A proline sat in a loop beside the strands of our target, the minor capsid protein, with both the first and third helices of a 63-residue minibinder resting against it.

Here is the target: MDVLNQLAKSINKNVSELPTKLLLGYVDKDKPLSLYAQPGSKILEEDYDGNQEKLLPFEIAFKTQDLAKGNAVMYAISTYLDNLDHLDTDGSYTVQSLDIDPQPFLTTIDVADNGLFLLDFSLTIYTQKTTRSFK

And here is the starting binder: SLEEENKAAARQMYEVVKERAREVGPNPEVERLIEEAAQNMEEPMKAYRLLRKAFIILFALAN

Here is the predicted structure of the unmutated complex.
Amino acid sequence: MDVLNQLAKSINKNVSELPTKLLLGYVDKDKPLSLYAQPGSKILEEDYDGNQEKLLPFEIAFKTQDLAKGNAVMYAISTYLDNLDHLDTDGSYTVQSLDIDPQPFLTTIDVADNGLFLLDFSLTIYTQKTTRSFK
Amino acid sequence: SLEEENKAAARQMYEVVKERAREVGPNPEVERLIEEAAQNMEEPMKAYRLLRKAFIILFALAN
Repeated sequence: MDVLNQLAKSINKNVSELPTKLLLGYVDKDKPLSLYAQPGSKILEEDYDGNQEKLLPFEIAFKTQDLAKGNAVMYAISTYLDNLDHLDTDGSYTVQSLDIDPQPFLTTIDVADNGLFLLDFSLTIYTQKTTRSFK
Repeated sequence: SLEEENKAAARQMYEVVKERAREVGPNPEVERLIEEAAQNMEEPMKAYRLLRKAFIILFALAN
């Protein structure tokens, strides 16, 4: 499953407010805007054929010294994700929904005045053991 | 499996936090959080919440 790659691709392509490319992995000096999976993936439903509805949690982090920009960028991403109606897939899953809770927030400021902004969201996907249907 | 994926994500965060702690230097609260997380790796959500707290403290201490 290529969910992280597709999310990053979608956000990078469609959110013009991004000051830098969103990269996969944990935030650091070379990766100030980052996306990663969180623990807490769970099966919401499963049928007798092994088809599953899964919840996958993610987090976006943004390190910036410009706190107003930090807030604006994270809300732009949040607004984009709230209105997301399509995400490309590798055919191994279909996307059912995306939920954001809570809205983006500033967690801390480091000694060099870098703020750390976080956005938590989850994706509900469906996986099938049998032939996929595309729309 | 999802259990294996959740544990792997917690383990990855554990390694990130330990590396960041080495860069920052000793901090009693971070050391306590890392130790408690290490004792709870069979509960990856609990371990991750402790490690995320440690990560935020380390972020605040580094630049």

The structures were all predicted, and every verdict on binding was inferred from them, never measured. Each variant was built on the running best, initially the starting binder, and compared with it. Mutations always refer to the binder.

## Variant 1

We begin in helix 1 with p.Leu2Met. The leucine lay against the target's Ser41, Lys42 and Ile43. In silico the variant roughly tied with the running best, so leucine stayed. Methionine kept those neighbours and added Lys54, suggesting that either hydrophobic side chain suited the spot.

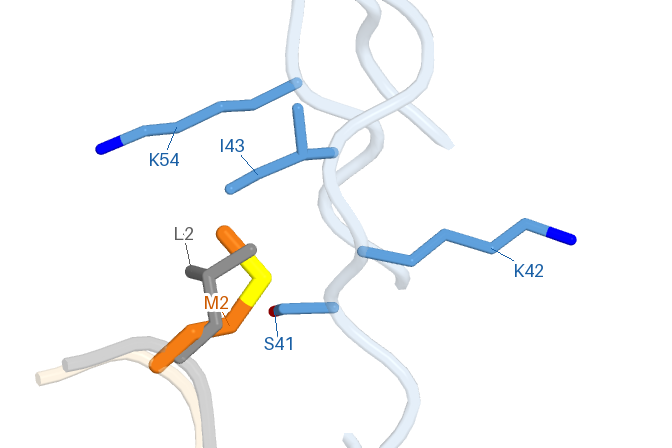
Here p.Leu2Met is shown with the old side chain gray, the new one orange, and target Ser41, Lys42, Ile43 and Lys54 blue. In every panel, a dashed line is a polar contact in that particular model; the text counts only contacts that most of the models share.

## Variant 2

Next came p.Asn6Val/p.Gln12Phe. The asparagine touched our proline, target Pro39, and hydrogen-bonded to the backbone of Gly40 and Ser41; the glutamine met target Tyr26. The pair underperformed badly in silico, with no reliable pose. Valine's side chain cannot hydrogen-bond, although either mutation could have been responsible.

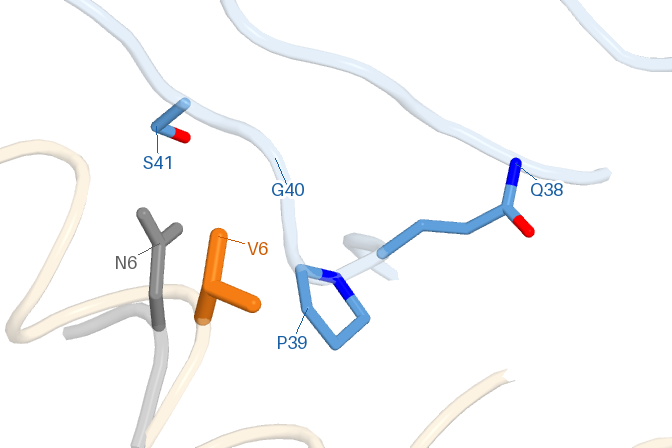
The p.Asn6Val mutation is overlaid on the earlier pose, beside target Pro39, Gly40 and Ser41.

## Variant 3

With p.Leu2His, an imidazole replaced the leucine lying along target Ser41 to Ile43. This underperformed in silico, and the binder's placement became uncertain. Perhaps a polar ring fitted that surface less well.

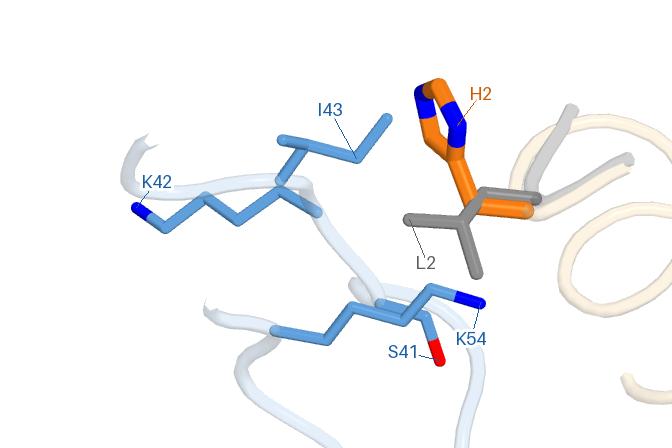
This is p.Leu2His near target Ser41, Lys42 and Ile43.

## Variant 4

Over in helix 3, p.Phe55Met replaced a ring that rested on target Val27. In silico it underperformed by a wide margin. No dependable pose emerged, but flexible methionine may have been a poor substitute for a broad, rigid surface.

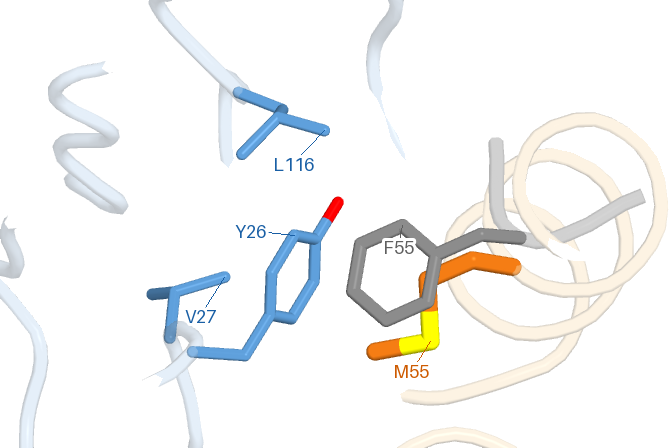
Target Tyr26, Val27 and Leu116 accompany p.Phe55Met.

## Variant 5

In p.Leu2Gln, the leucine touching target Ser41, Lys42 and Ile43 became an amide. The variant underperformed in silico and could not be placed with confidence. As with histidine, polarity was a plausible cause.

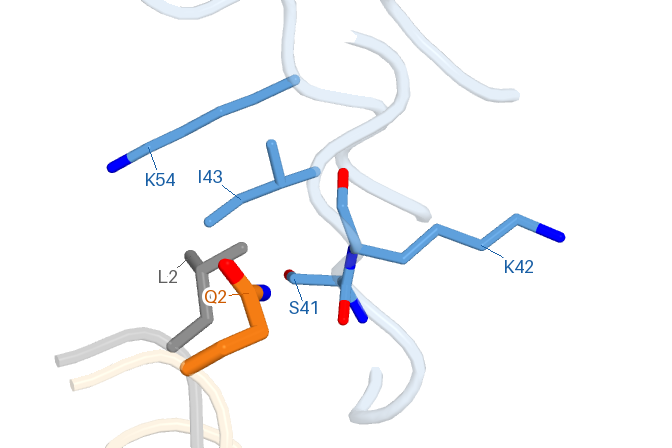
Here p.Leu2Gln appears with target Ser41, Lys42 and Ile43.

## Variant 6

Now consider p.Asn6His, at the asparagine bonded to the target backbone at Gly40 and Ser41. It underperformed severely in silico, leaving the pose unresolved. Histidine can hydrogen-bond too, so size or geometry probably mattered.

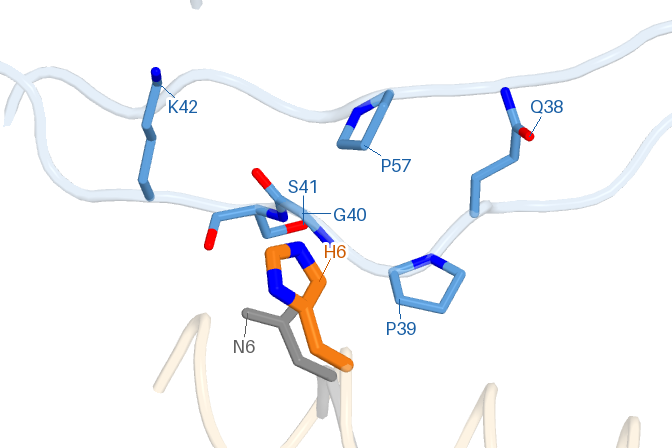
Laid onto the earlier pose, p.Asn6His is drawn with target Gln38 through Lys42.

## Variant 7

In p.Met45Val/p.Ala62Ser, the methionine had covered target Pro39 and Gly40, while the alanine only grazed target Asp110 and Val111. Together they greatly outperformed the start in silico and gave us a new running best. Valine touched just Pro39, serine remained peripheral, and binder Ala60 lost its backbone hydrogen bond to target Val111. Those contacts did not explain the gain, and neither mutation was tested alone.

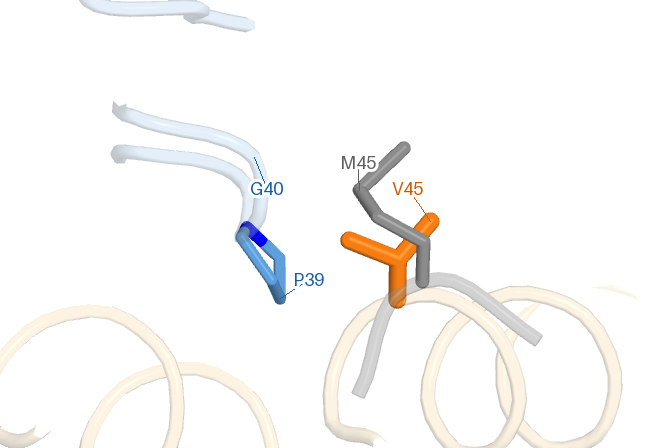
This view shows p.Met45Val with target Pro39 and Gly40.

## Variant 8

At the binder's tail, p.Asn63Tyr changed a residue that brushed target Lys63, Asp110, Val111, Ala112 and Asn114. The result underperformed in silico. Tyrosine settled against Ala112, but binder Tyr48 lost its hydrogen bond to target Gln38, possibly a poor trade.

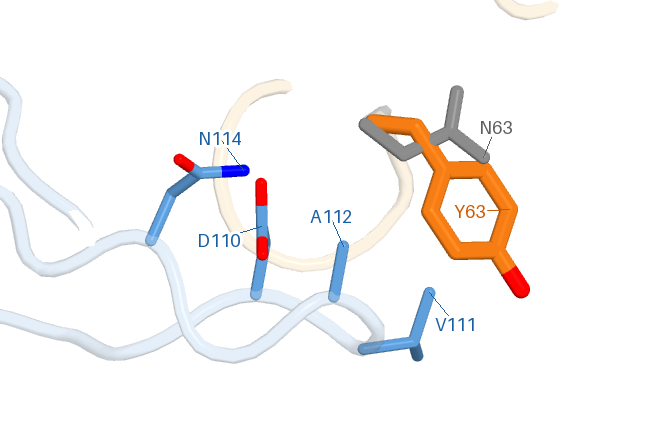
Target Asp110, Val111, Ala112 and Asn114 appear with p.Asn63Tyr.

## Variant 9

The pair p.Ala10Gln/p.Asn63Phe altered that same lightly engaged tail and an alanine skimming target Pro39. In silico, it underperformed heavily. Glutamine found no lasting partner, and phenylalanine leaned on target Val111. The contacts gave no clear cause.

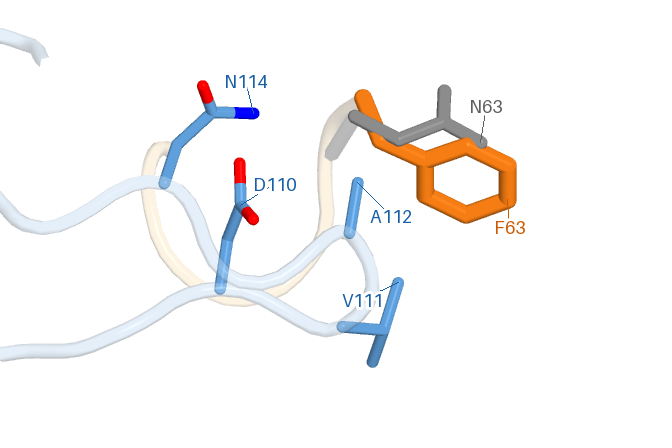
Here is p.Asn63Phe near target Val111 and Ala112.

## Variant 10

Then came p.Tyr48Glu, where tyrosine lay on target Gln38 and Pro39 and hydrogen-bonded to the former. It underperformed the running best in silico. Glutamate retained only Pro39, although binder Asn63 picked up target Ala112. Losing the ring's coverage was the likely cost.

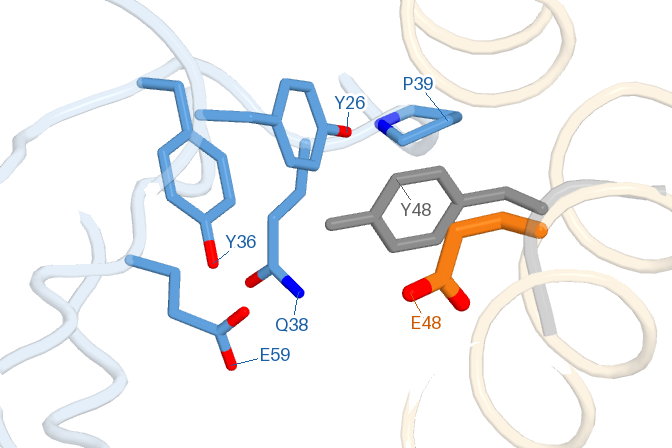
We see p.Tyr48Glu with target Gln38, Pro39 and Glu59.

## Variant 11

With p.Leu2Arg, we return to the leucine, which now touched target Lys54 as well as Ser41 to Ile43. This variant fell far short, underperforming in silico. Arginine lost Lys54, and binder Asn6 and Tyr48 lost contacts, despite new hydrogen bonds from binder Asn6 and Ser62. A positive charge near the target's lysines may have been unwelcome.

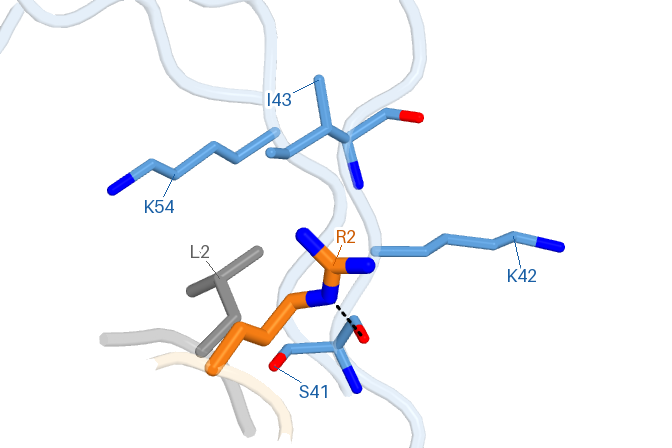
This is p.Leu2Arg alongside target Lys42, Ile43 and Lys54.

## Variant 12

The mutation p.Asn6Asp swapped amide for carboxylate where asparagine touched target Pro39 and bonded to the Gly40 and Ser41 backbone. It outperformed the running best in silico and was carried forward. Aspartate kept Pro39 and the Gly40 bond only, and binder Tyr48 lost its bond to target Gln38. The contacts alone could not account for this; a negative charge near target Lys42 might have helped.

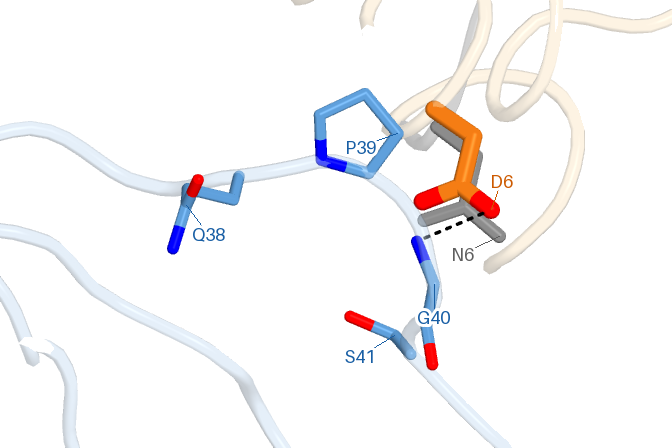
Target Gln38 through Ser41 are drawn with p.Asn6Asp.

## Variant 13

Now take p.Asp6Leu/p.Phe55Trp, replacing the aspartate bonded to target Gly40 and the ring on target Val27. In silico the combination underperformed sharply, without a trustworthy pose. A missing hydrogen bond, an oversized ring or both could have been to blame.

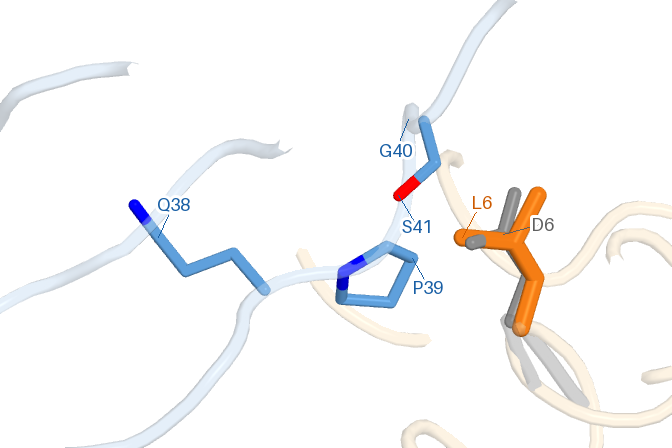
Here p.Asp6Leu is superimposed on the earlier pose, near target Pro39 and Gly40.

## Variant 14

In p.Tyr48Arg, the tyrosine covering target Gln38 and Pro39 became arginine. The variant greatly underperformed in silico, and its pose was uncertain. With both charges having fared poorly, this patch seemed to prefer a neutral ring.

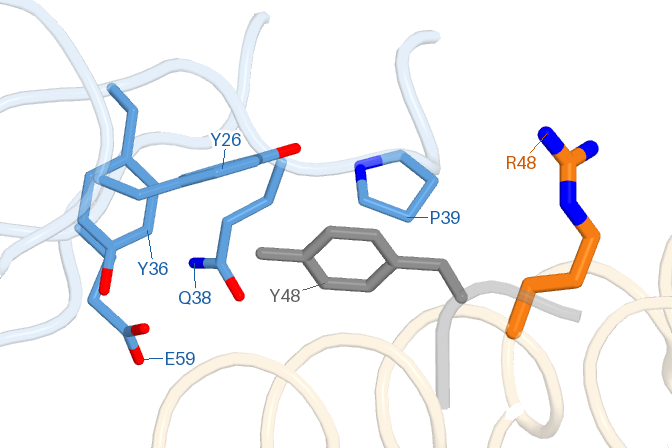
This view places p.Tyr48Arg with target Tyr36, Gln38 and Pro39.

## Variant 15

Back in helix 1, p.Ala9Ile enlarged a residue that touched only target Pro39. It outperformed the running best in silico and took its place. Isoleucine spanned target Ala37, Gln38 and Pro39, while binder Phe55 gained target Tyr26. The larger hydrophobic group probably filled space that alanine had left open.

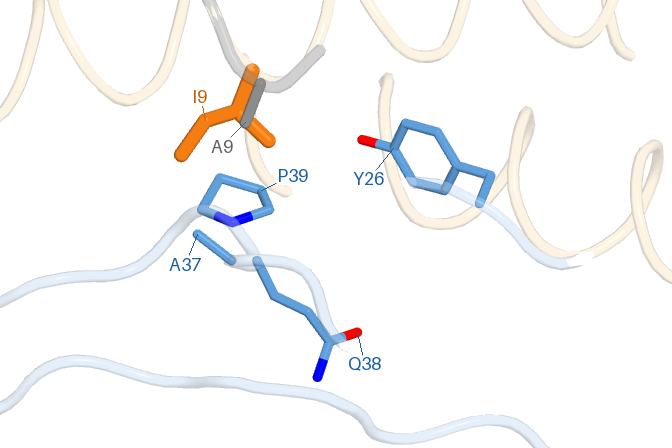
We see p.Ala9Ile with target Tyr26, Ala37, Gln38 and Pro39.

## Variant 16

Next, p.Phe55Met/p.Ser62Ala changed the ring on target Tyr26 and Val27 and the serine grazing target Asp110 and Val111. The pair underperformed markedly in silico. Methionine held no steady contact and alanine merely brushed Asp110, though binder Arg20 gained packing against target Asp28. Given variant 4, ring loss was the likelier cause.

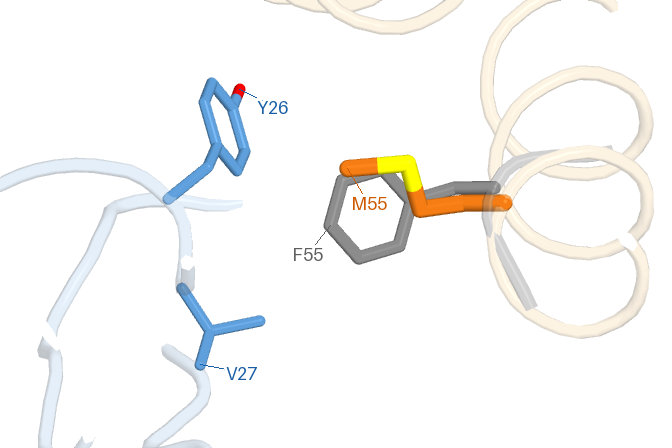
Target Tyr26 and Val27 appear beside p.Phe55Met.

## Variant 17

On this newer background, p.Tyr48Glu again replaced the tyrosine over target Gln38 and Pro39. In silico it underperformed, this time by a large margin. Glutamate kept only Pro39. Binder Ile9 lost target Pro39, binder Phe55 lost target Tyr26, and binder Arg52 lost its salt bridge to target Asp120, suggesting that tyrosine had steadied its neighbours.

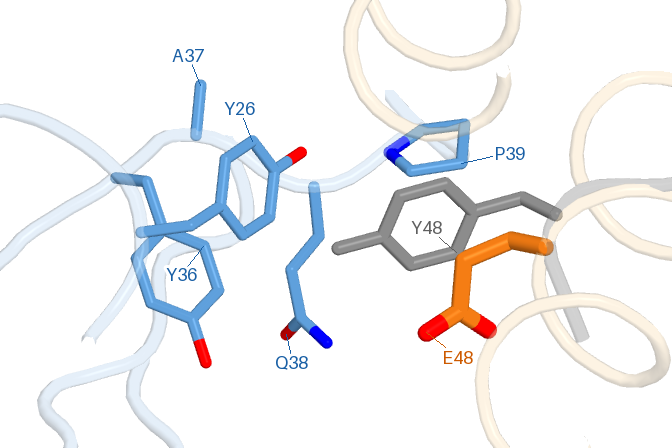
Here p.Tyr48Glu is drawn with target Tyr26, Gln38 and Pro39.

## Variant 18

With p.Asp6Arg, the charge was reversed where aspartate met target Pro39 and Gly40. This underperformed severely in silico. Arginine still touched Pro39 and bonded to the target's Ser41 backbone instead of Gly40, so its length or charge was probably the trouble.

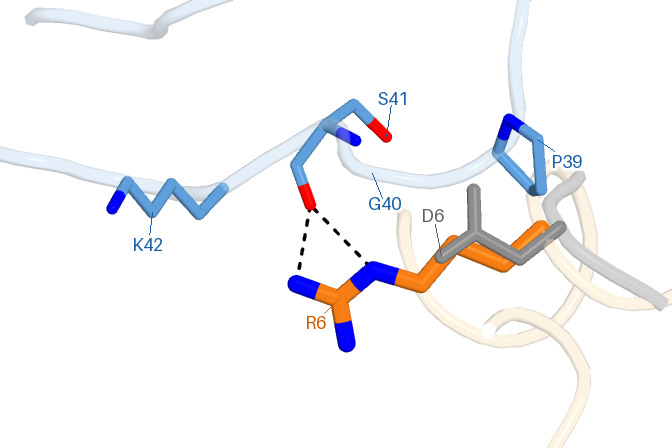
This is p.Asp6Arg near target Pro39 through Lys42.

## Variant 19

In p.Asp6Val/p.Arg20Tyr, the same aspartate changed along with an arginine that bonded to the target's Val27 backbone and formed a salt bridge with Asp28. The variant underperformed heavily in silico. Valine kept only target Pro39, tyrosine found no stable partner, and binder Phe55 lost target Tyr26. Losing polar bonds at either site could have explained it.

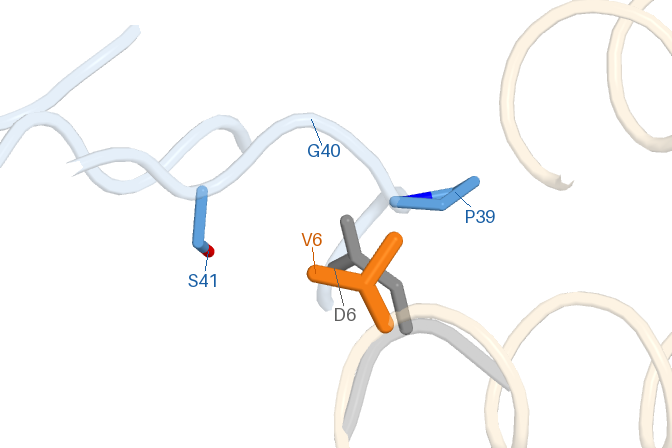
Target Pro39, Gly40 and Ser41 accompany p.Asp6Val.

## What the predictions favored

The overall best was variant 15, carrying p.Asn6Asp/p.Ala9Ile/p.Met45Val/p.Ala62Ser. It far outperformed the start in silico, with a confidently predicted interface.

Its sequence was: SLEEEDKAIARQMYEVVKERAREVGPNPEVERLIEEAAQNMEEPVKAYRLLRKAFIILFALSN

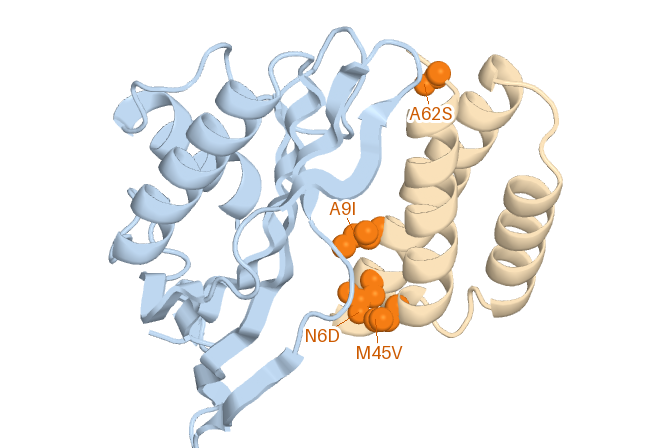
The whole complex shows the target in pale blue, the binder in pale orange, and side chains differing from the start as orange spheres.

So what did this target want? Around its Pro39 loop, the predictions favored leucine or methionine at binder position 2, a short hydrogen-bonding residue at 6 (preferably aspartate), isoleucine over alanine at 9, and tyrosine at 48. Valine at 45 and serine at 62 earned their place only as a pair.

Against target Tyr26 and Val27, they favored phenylalanine at binder position 55, with binder Gln12, Met13 and Val16 also covering Tyr26. Binder Arg20 paired with target Asp28, and binder Arg52 with target Glu59 and Asp120, while binder Ile56 and Phe59 lay on the strands around target Thr108. None of those supporting residues was varied alone, so their importance rested on modelled contacts.

The predictions argued against polar residues at binder position 2, bulky and probably hydrophobic ones at 6, charge at 48, methionine at 55 and aromatics at 63. An added contact did not by itself mean better predicted binding.